Side-chain swaps in a nanobody against a Roseateles TonB C-terminal domain-containing protein

The target was a TonB C-terminal domain-containing protein from Roseateles.

Target sequence: MRFFELFMVMVLAGASSFTSAAPSKLEPGRCPVKPPPQLSDKRLPNGEFFMTARYLLKADGAIEQITVEGKGPESFRRAIADAIRAYECVPAAADQEIESEFRIRIS

Starting nanobody, numbered sequentially rather than by an antibody scheme: QVQLVESGGGLVQAGDSLRLSCAASGRTDSLLGMGWFRQAPGKERERVASIIIRRGITDYADSVKGRFTISRDNAKRTLYLQMNTLKPEDTAVYYCAANTRRKRGYWGQGTQVTVSS

Computed backbone of the complex, before any changes:
Amino acid sequence: MRFFELFMVMVLAGASSFTSAAPSKLEPGRCPVKPPPQLSDKRLPNGEFFMTARYLLKADGAIEQITVEGKGPESFRRAIADAIRAYECVPAAADQEIESEFRIRIS
Amino acid sequence: QVQLVESGGGLVQAGDSLRLSCAASGRTDSLLGMGWFRQAPGKERERVASIIIRRGITDYADSVKGRFTISRDNAKRTLYLQMNTLKPEDTAVYYCAANTRRKRGYWGQGTQVTVSS
């Protein structure tokens, strides 16, 4: 029997924006549809995995320059990037650099 | 391609109501999101209200919550902004914007709303 949990970790603005003047948290309501990362049906390592994703969210809703960093299987980083590519976002007035944290727990 | 044409702007007094319309034409079947934005003189353009069309999910700027309502008539391919209890600080050029699932963005030319005290 295999269980896994997927957590969308809310990035605390004061804690997570310390390294750059540009990256910000995704505004509530900007991307109302955010599919969760889908992990493949394989034997997955038990544990907790913390991933940081960064991407450029364009004014027209396009998402570019996705990077995902963190220790763990490459398939987890790929699943997070694929989920971010599937976000549905409304238009905005300007481009934004976004940083998001993901916590994956396999038990 | 998608074209957006706003209408319904004008000069009104504080406390009045006004309804803006945004007619969409062209390849509108791929539209994902639409929204209203505004730009006052000397200010940056800001989002006022938005909607994900297929989901019906709406969002509003804090400054207009409870006073403005975004809606869409799918049959007419028209986006509306009902603006109630207008204030002088609502004075701006109002823009309709839309994007597609392929992440193409479109903007209208804008309609002026002026609220006198």

All structures and binding effects here were computed, and none is an experimental finding.

1. What I51F/N99R/K103N did to predicted binding was weaken it, so the starting nanobody remained the template, the best design so far. In its CDR3, N99 hydrogen-bonded to the backbone of target D60 and C89 and lay against target P91, while K103 rested on target A62. I51, in CDR2, only grazed target V90. The variant could not be placed reliably. A long arginine may have been unable to reproduce asparagine's hydrogen bonds, but the three swaps were not separated.

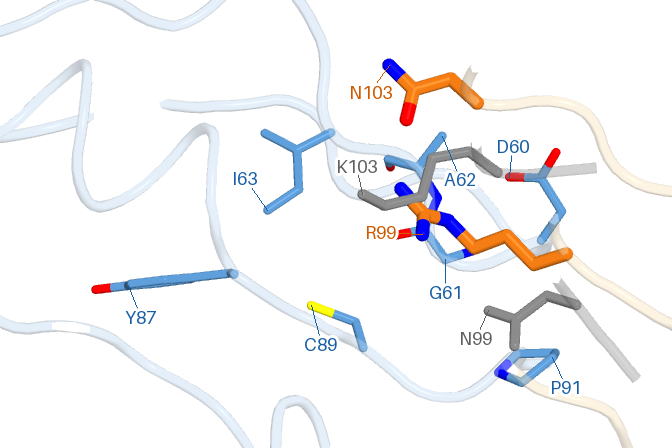
N99R and K103N near target D60, A62, C89 and P91, with old side chains in gray, new ones in orange and target residues in blue. These views use one predicted model apiece and draw its polar contacts as dashes; the description keeps to bonds found in a majority of the models.

2. Modelling L32K suggested poorer binding than the template's. L32, in CDR1, leaned against target E88, and the lysine design had no dependable placement. A positive charge beside a glutamate looks attractive, but glutamate also has a hydrocarbon stem, which leucine may have covered better.

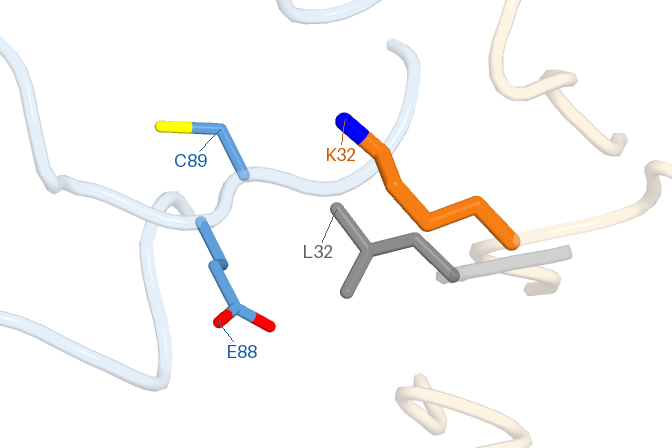
L32K beside target E88 and C89.

3. The L32V/G33V/I52T variant, set against the template, was a weaker predicted binder. Beforehand, L32 met target E88, its neighbour G33 brushed target P91, and I52 in CDR2 touched target P32, E88 and V90. The swaps shortened two hydrophobic side chains and put a branched one where there had been none. The resulting complex was uncertain, and no single swap could be blamed.

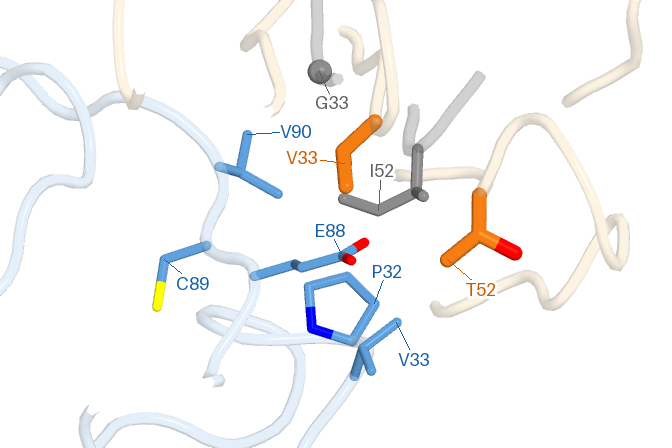
I52T and G33V near target P32, E88 and V90.

4. I52W weakened predicted binding. The binder's isoleucine had fitted among target P32, E88 and V90, whereas the tryptophan design gave no trustworthy arrangement. Both residues are hydrophobic, so the likelier problem was the size and shape of the rigid indole ring.

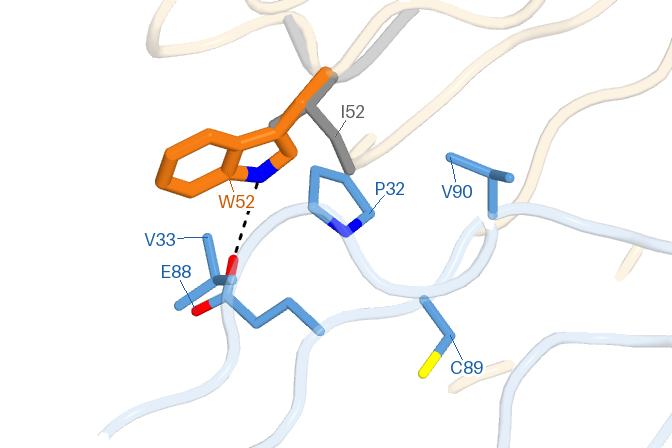
I52W with target P32, V33, E88 and V90.

5. The prediction for L32V/I57V/R104L pointed to poorer binding. In the template, L32 touched target E88, I57 in CDR2 lay on target P32, and R104 in CDR3 just reached target D60. The new contacts could not be established. Trimming two hydrophobic side chains could have contributed, as could removing a positive charge near an aspartate.

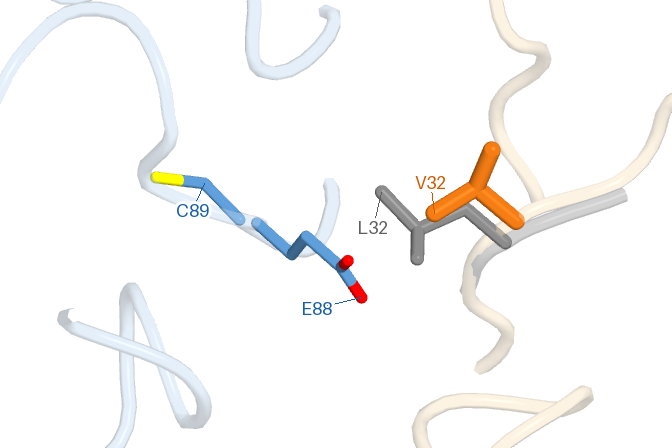
L32V, one of the three swaps, beside target E88 and C89.

6. The L32R design was computed to bind more weakly than the template. It replaced the leucine resting on target E88 with a potential salt-bridge partner, yet no reliable complex emerged. Both lysine and arginine had now lost to leucine, suggesting that nonpolar contact mattered more here than complementary charge.

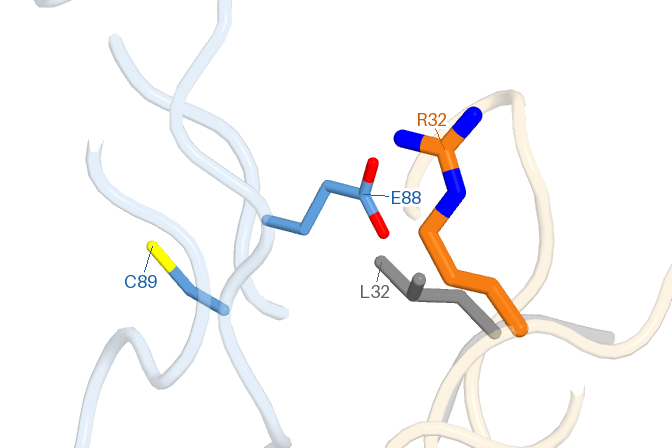
L32R beside target E88 and C89.

7. What G105D did to modelled binding was reduce it. G105, in CDR3, had only glancing contact with target D60, and the variant's placement was uncertain. Repulsion between the two aspartates was a plausible cause.

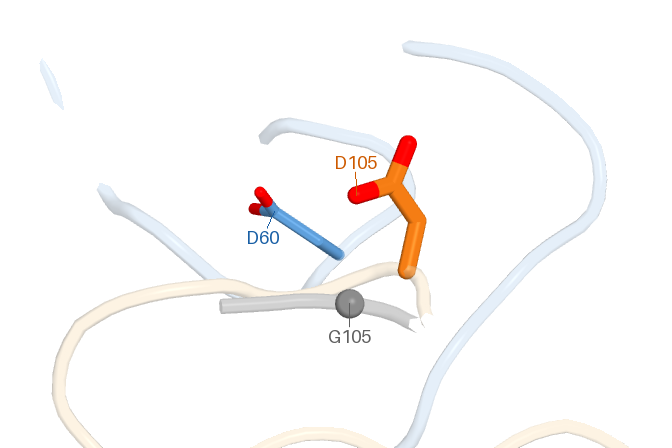
G105D near target D60, with the variant laid onto the template's pose.

8. Modelling G33A suggested better binding, and this design became the template. Where the CDR1 glycine had skimmed target P91, alanine settled against target V90, although binder I52 lost its own contact with that valine. The added methyl group probably filled a small hydrophobic gap.

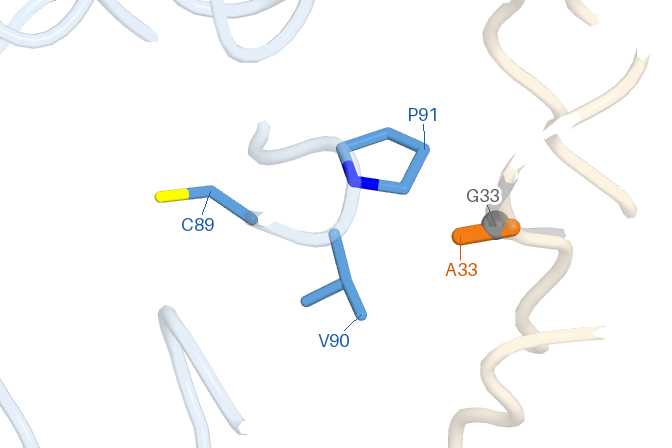
G33A with target C89, V90 and P91.

9. The A33M variant, set against the new template, was a far weaker predicted binder. Alanine had sat against target V90, but with methionine the nanobody could not be positioned with confidence. Since alanine beat both glycine and methionine, the space seemed to hold a methyl group and little more. The valine in design 3 fitted that reading, though it came with other swaps.

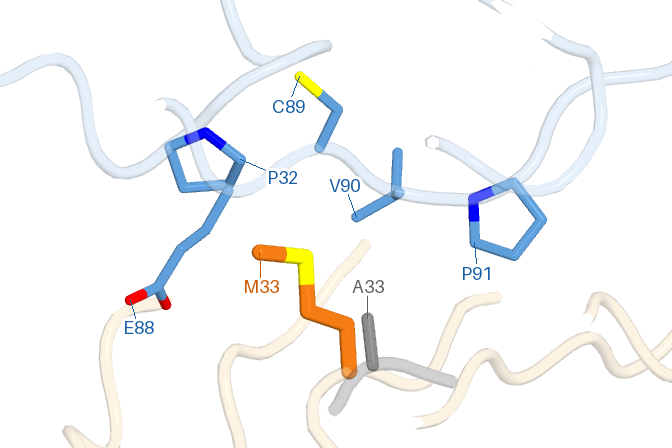
A33M near target P32, E88, V90 and P91.

10. G105L greatly strengthened predicted binding and joined A33 in the template. Glycine had scarcely reached target D60, while leucine lay against target A59, D60 and P91. It apparently covered nonpolar surface on the alanine and proline that had gone unused. Aspartate is similar in shape but had hurt at this position, which suggested that the patch favored hydrophobic bulk.

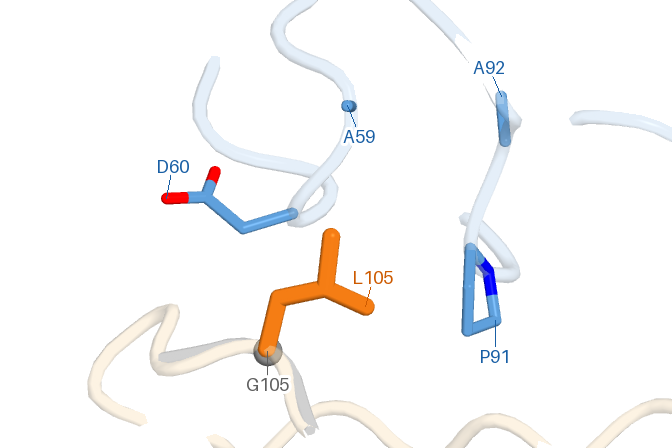
G105L with target A59, D60, P91 and A92.

11. The prediction for R102S indicated essentially unchanged binding, and the template stayed as it was. Neither arginine nor serine at this CDR3 position kept up a contact with the target, which probably explained why losing a large charged side chain mattered so little.

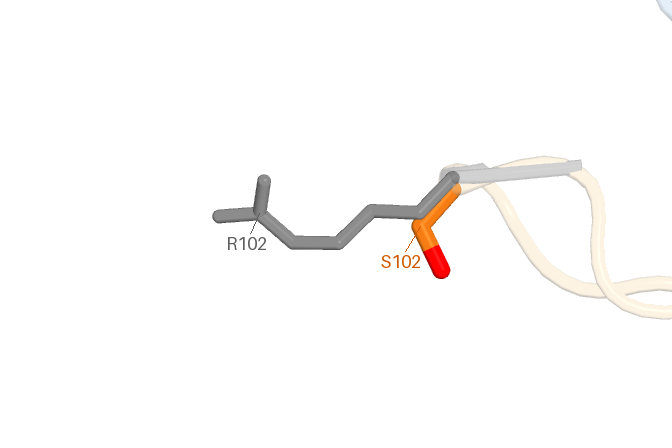
R102S, with no target residue close enough to be drawn.

12. The L31I design was about equivalent to the template in predicted binding and was not adopted. Neither isomer at this CDR1 position engaged the target consistently. The neighbouring binder residue L32 lost its contact with target E88, without an evident cost.

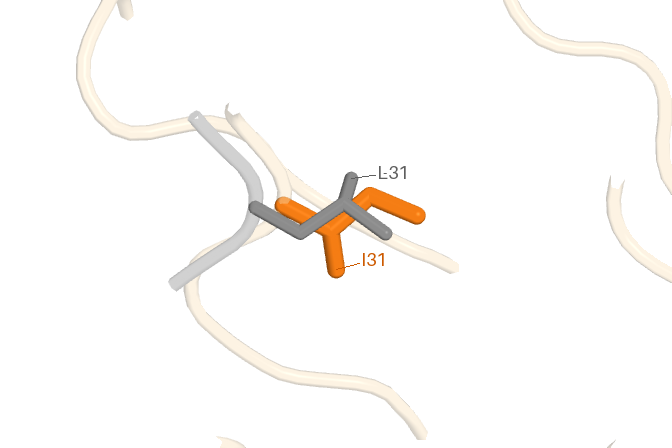
L31I, with no target residue within drawing distance.

13. What I52V/R104I/L105E did to predicted binding was weaken it sharply. In the template, I52 touched target P32, R104 grazed target D60, and L105 covered target A59, D60 and P91. The variant had no reliable placement. Trading leucine for an acid beside target D60 while removing a nearby positive charge looked unfavorable, echoing G105D, but the shorter side chain at binder position 52 may also have contributed.

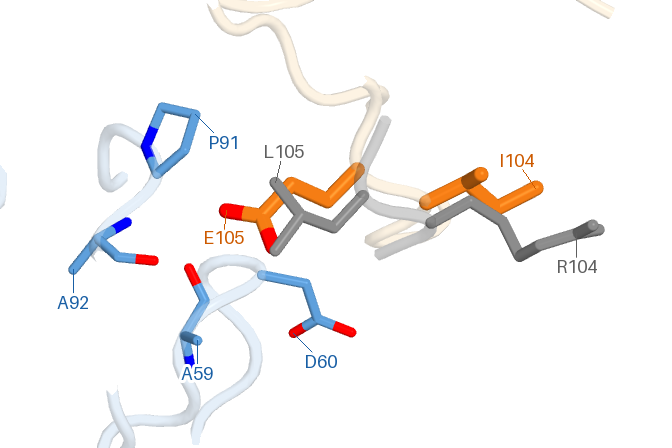
L105E and R104I near target A59, D60 and P91.

14. Modelling R55P suggested poorer binding. R55, in CDR2, formed a salt bridge with target E88 and rested against target V33, whereas proline held no lasting contact. Arginine offers both a charged tip and a long hydrocarbon stem, and losing these was the likely cost, though proline might also have strained the loop.

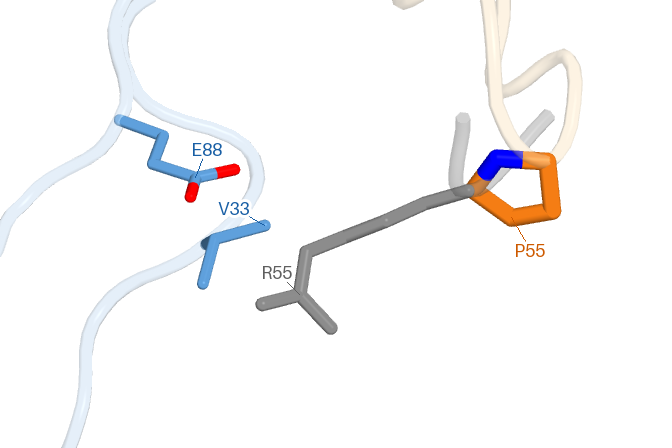
R55P with target V33 and E88.

15. The L32V variant was a weaker predicted binder than the template. This swap had been part of designs 3 and 5, and on its own it removed the contact with target E88. Valine is nonpolar but one carbon shorter than leucine, so the position appeared to need reach or shape as well as hydrophobicity. The lost contact may not be the whole explanation, since design 12 tolerated the same loss.

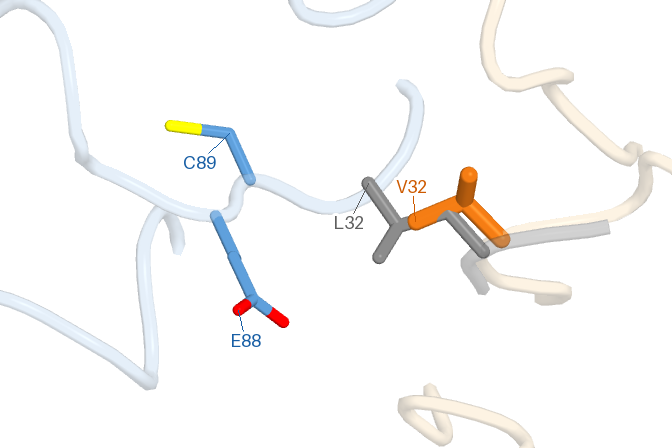
L32V beside target E88 and C89.

16. R55G weakened computed binding. Like proline, glycine gave up both the salt bridge to target E88 and the contact with target V33. That a flexible and a rigid replacement both fell short pointed to the missing arginine side chain as the shared cause.

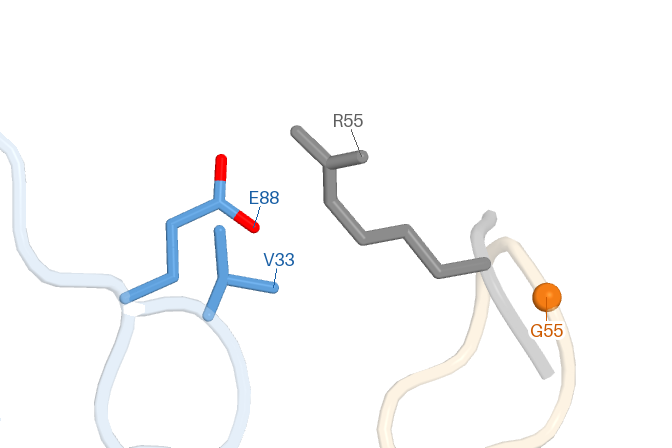
R55G with target V33 and E88.

17. The prediction for L31I/R101Y/R102S indicated better binding, and all three swaps entered the template. None of these CDR1 and CDR3 positions held a persistent target contact before or after, so the contacts did not explain the gain. L31I and R102S had each been neutral alone, making R101Y a candidate, but it was never tried singly and the combination may have mattered.

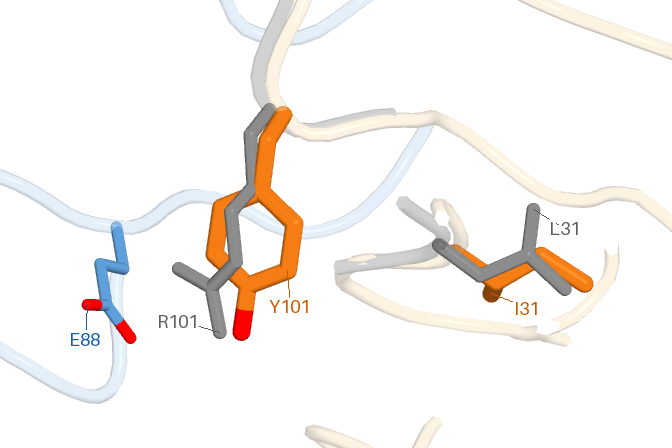
R101Y and L31I, with target E88.

18. The I52L/Y101R/L105G variant, set against that template, was a far weaker predicted binder. Binder I52, by now touching target V90 again as well as P32, kept only the P32 contact as leucine. Position 105 went from covering target A59, D60 and P91 to brushing D60, and position 101 still had no stable contact. Elsewhere, binder L32 and K103 lost target E88 and G61, respectively. Framework R47 gained a hydrogen bond to the backbone of target P28, and binder W107 met target A92, evidently without compensating. Given design 10, losing L105 was probably a large part of the cost, though the swaps came together.

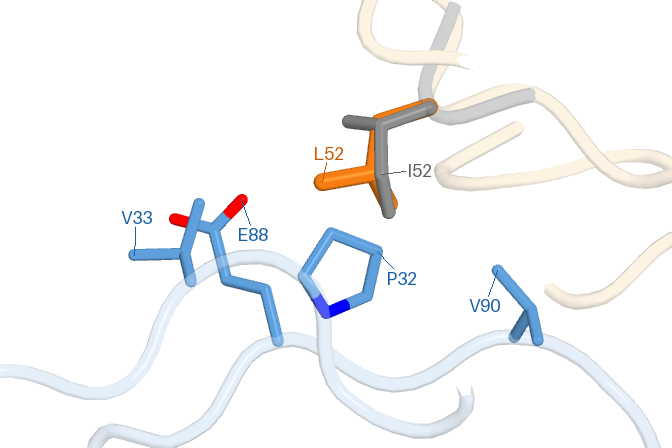
I52L near target P32, V33, E88 and V90.

The best design overall was design 17, carrying L31I/G33A/R101Y/R102S/G105L. It was predicted to bind far better than the starting nanobody, with a confidently modelled interface.

Final sequence: QVQLVESGGGLVQAGDSLRLSCAASGRTDSILAMGWFRQAPGKERERVASIIIRRGITDYADSVKGRFTISRDNAKRTLYLQMNTLKPEDTAVYYCAANTYSKRLYWGQGTQVTVSS

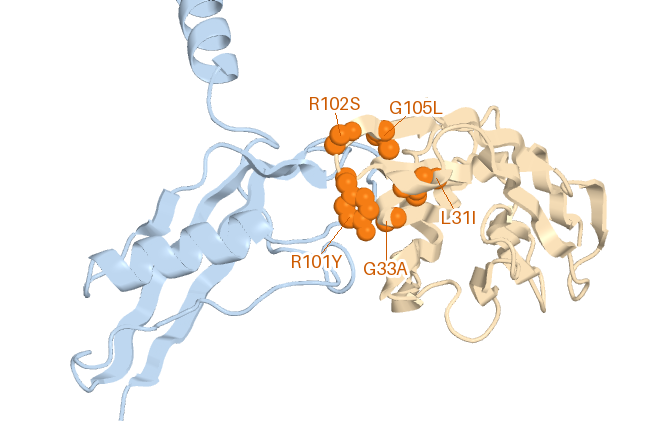
The whole final complex, with the target in pale blue, the binder in pale orange and side chains that differ from the start as orange spheres.

Against this target, the predictions favor closely fitted nonpolar contacts on a site made mostly of loops. The clearest preferences are for a small alanine at binder position 33, against target V90, and a leucine at 105, across target A59, D60 and P91. They also favor keeping leucine at 32 beside target E88, isoleucine at 52 against target P32 and V90, and arginine at 55 for its salt bridge to target E88 and contact with target V33.

Other contacts in the final model were never tested singly. Binder N99 hydrogen-bonded to the backbone of target D60 and C89, K103 lay on target G61 and A62, and I57 and D59 met target P32 and G29, respectively. Binder F37, R45, R47 and S50 lined the target stretch from V90 to A93.

On the binder, the predictions argue against bulky residues at 33, tryptophan at 52, a positive charge or a shorter side chain at 32, an acid or glycine at 105, and removing the arginine at 55.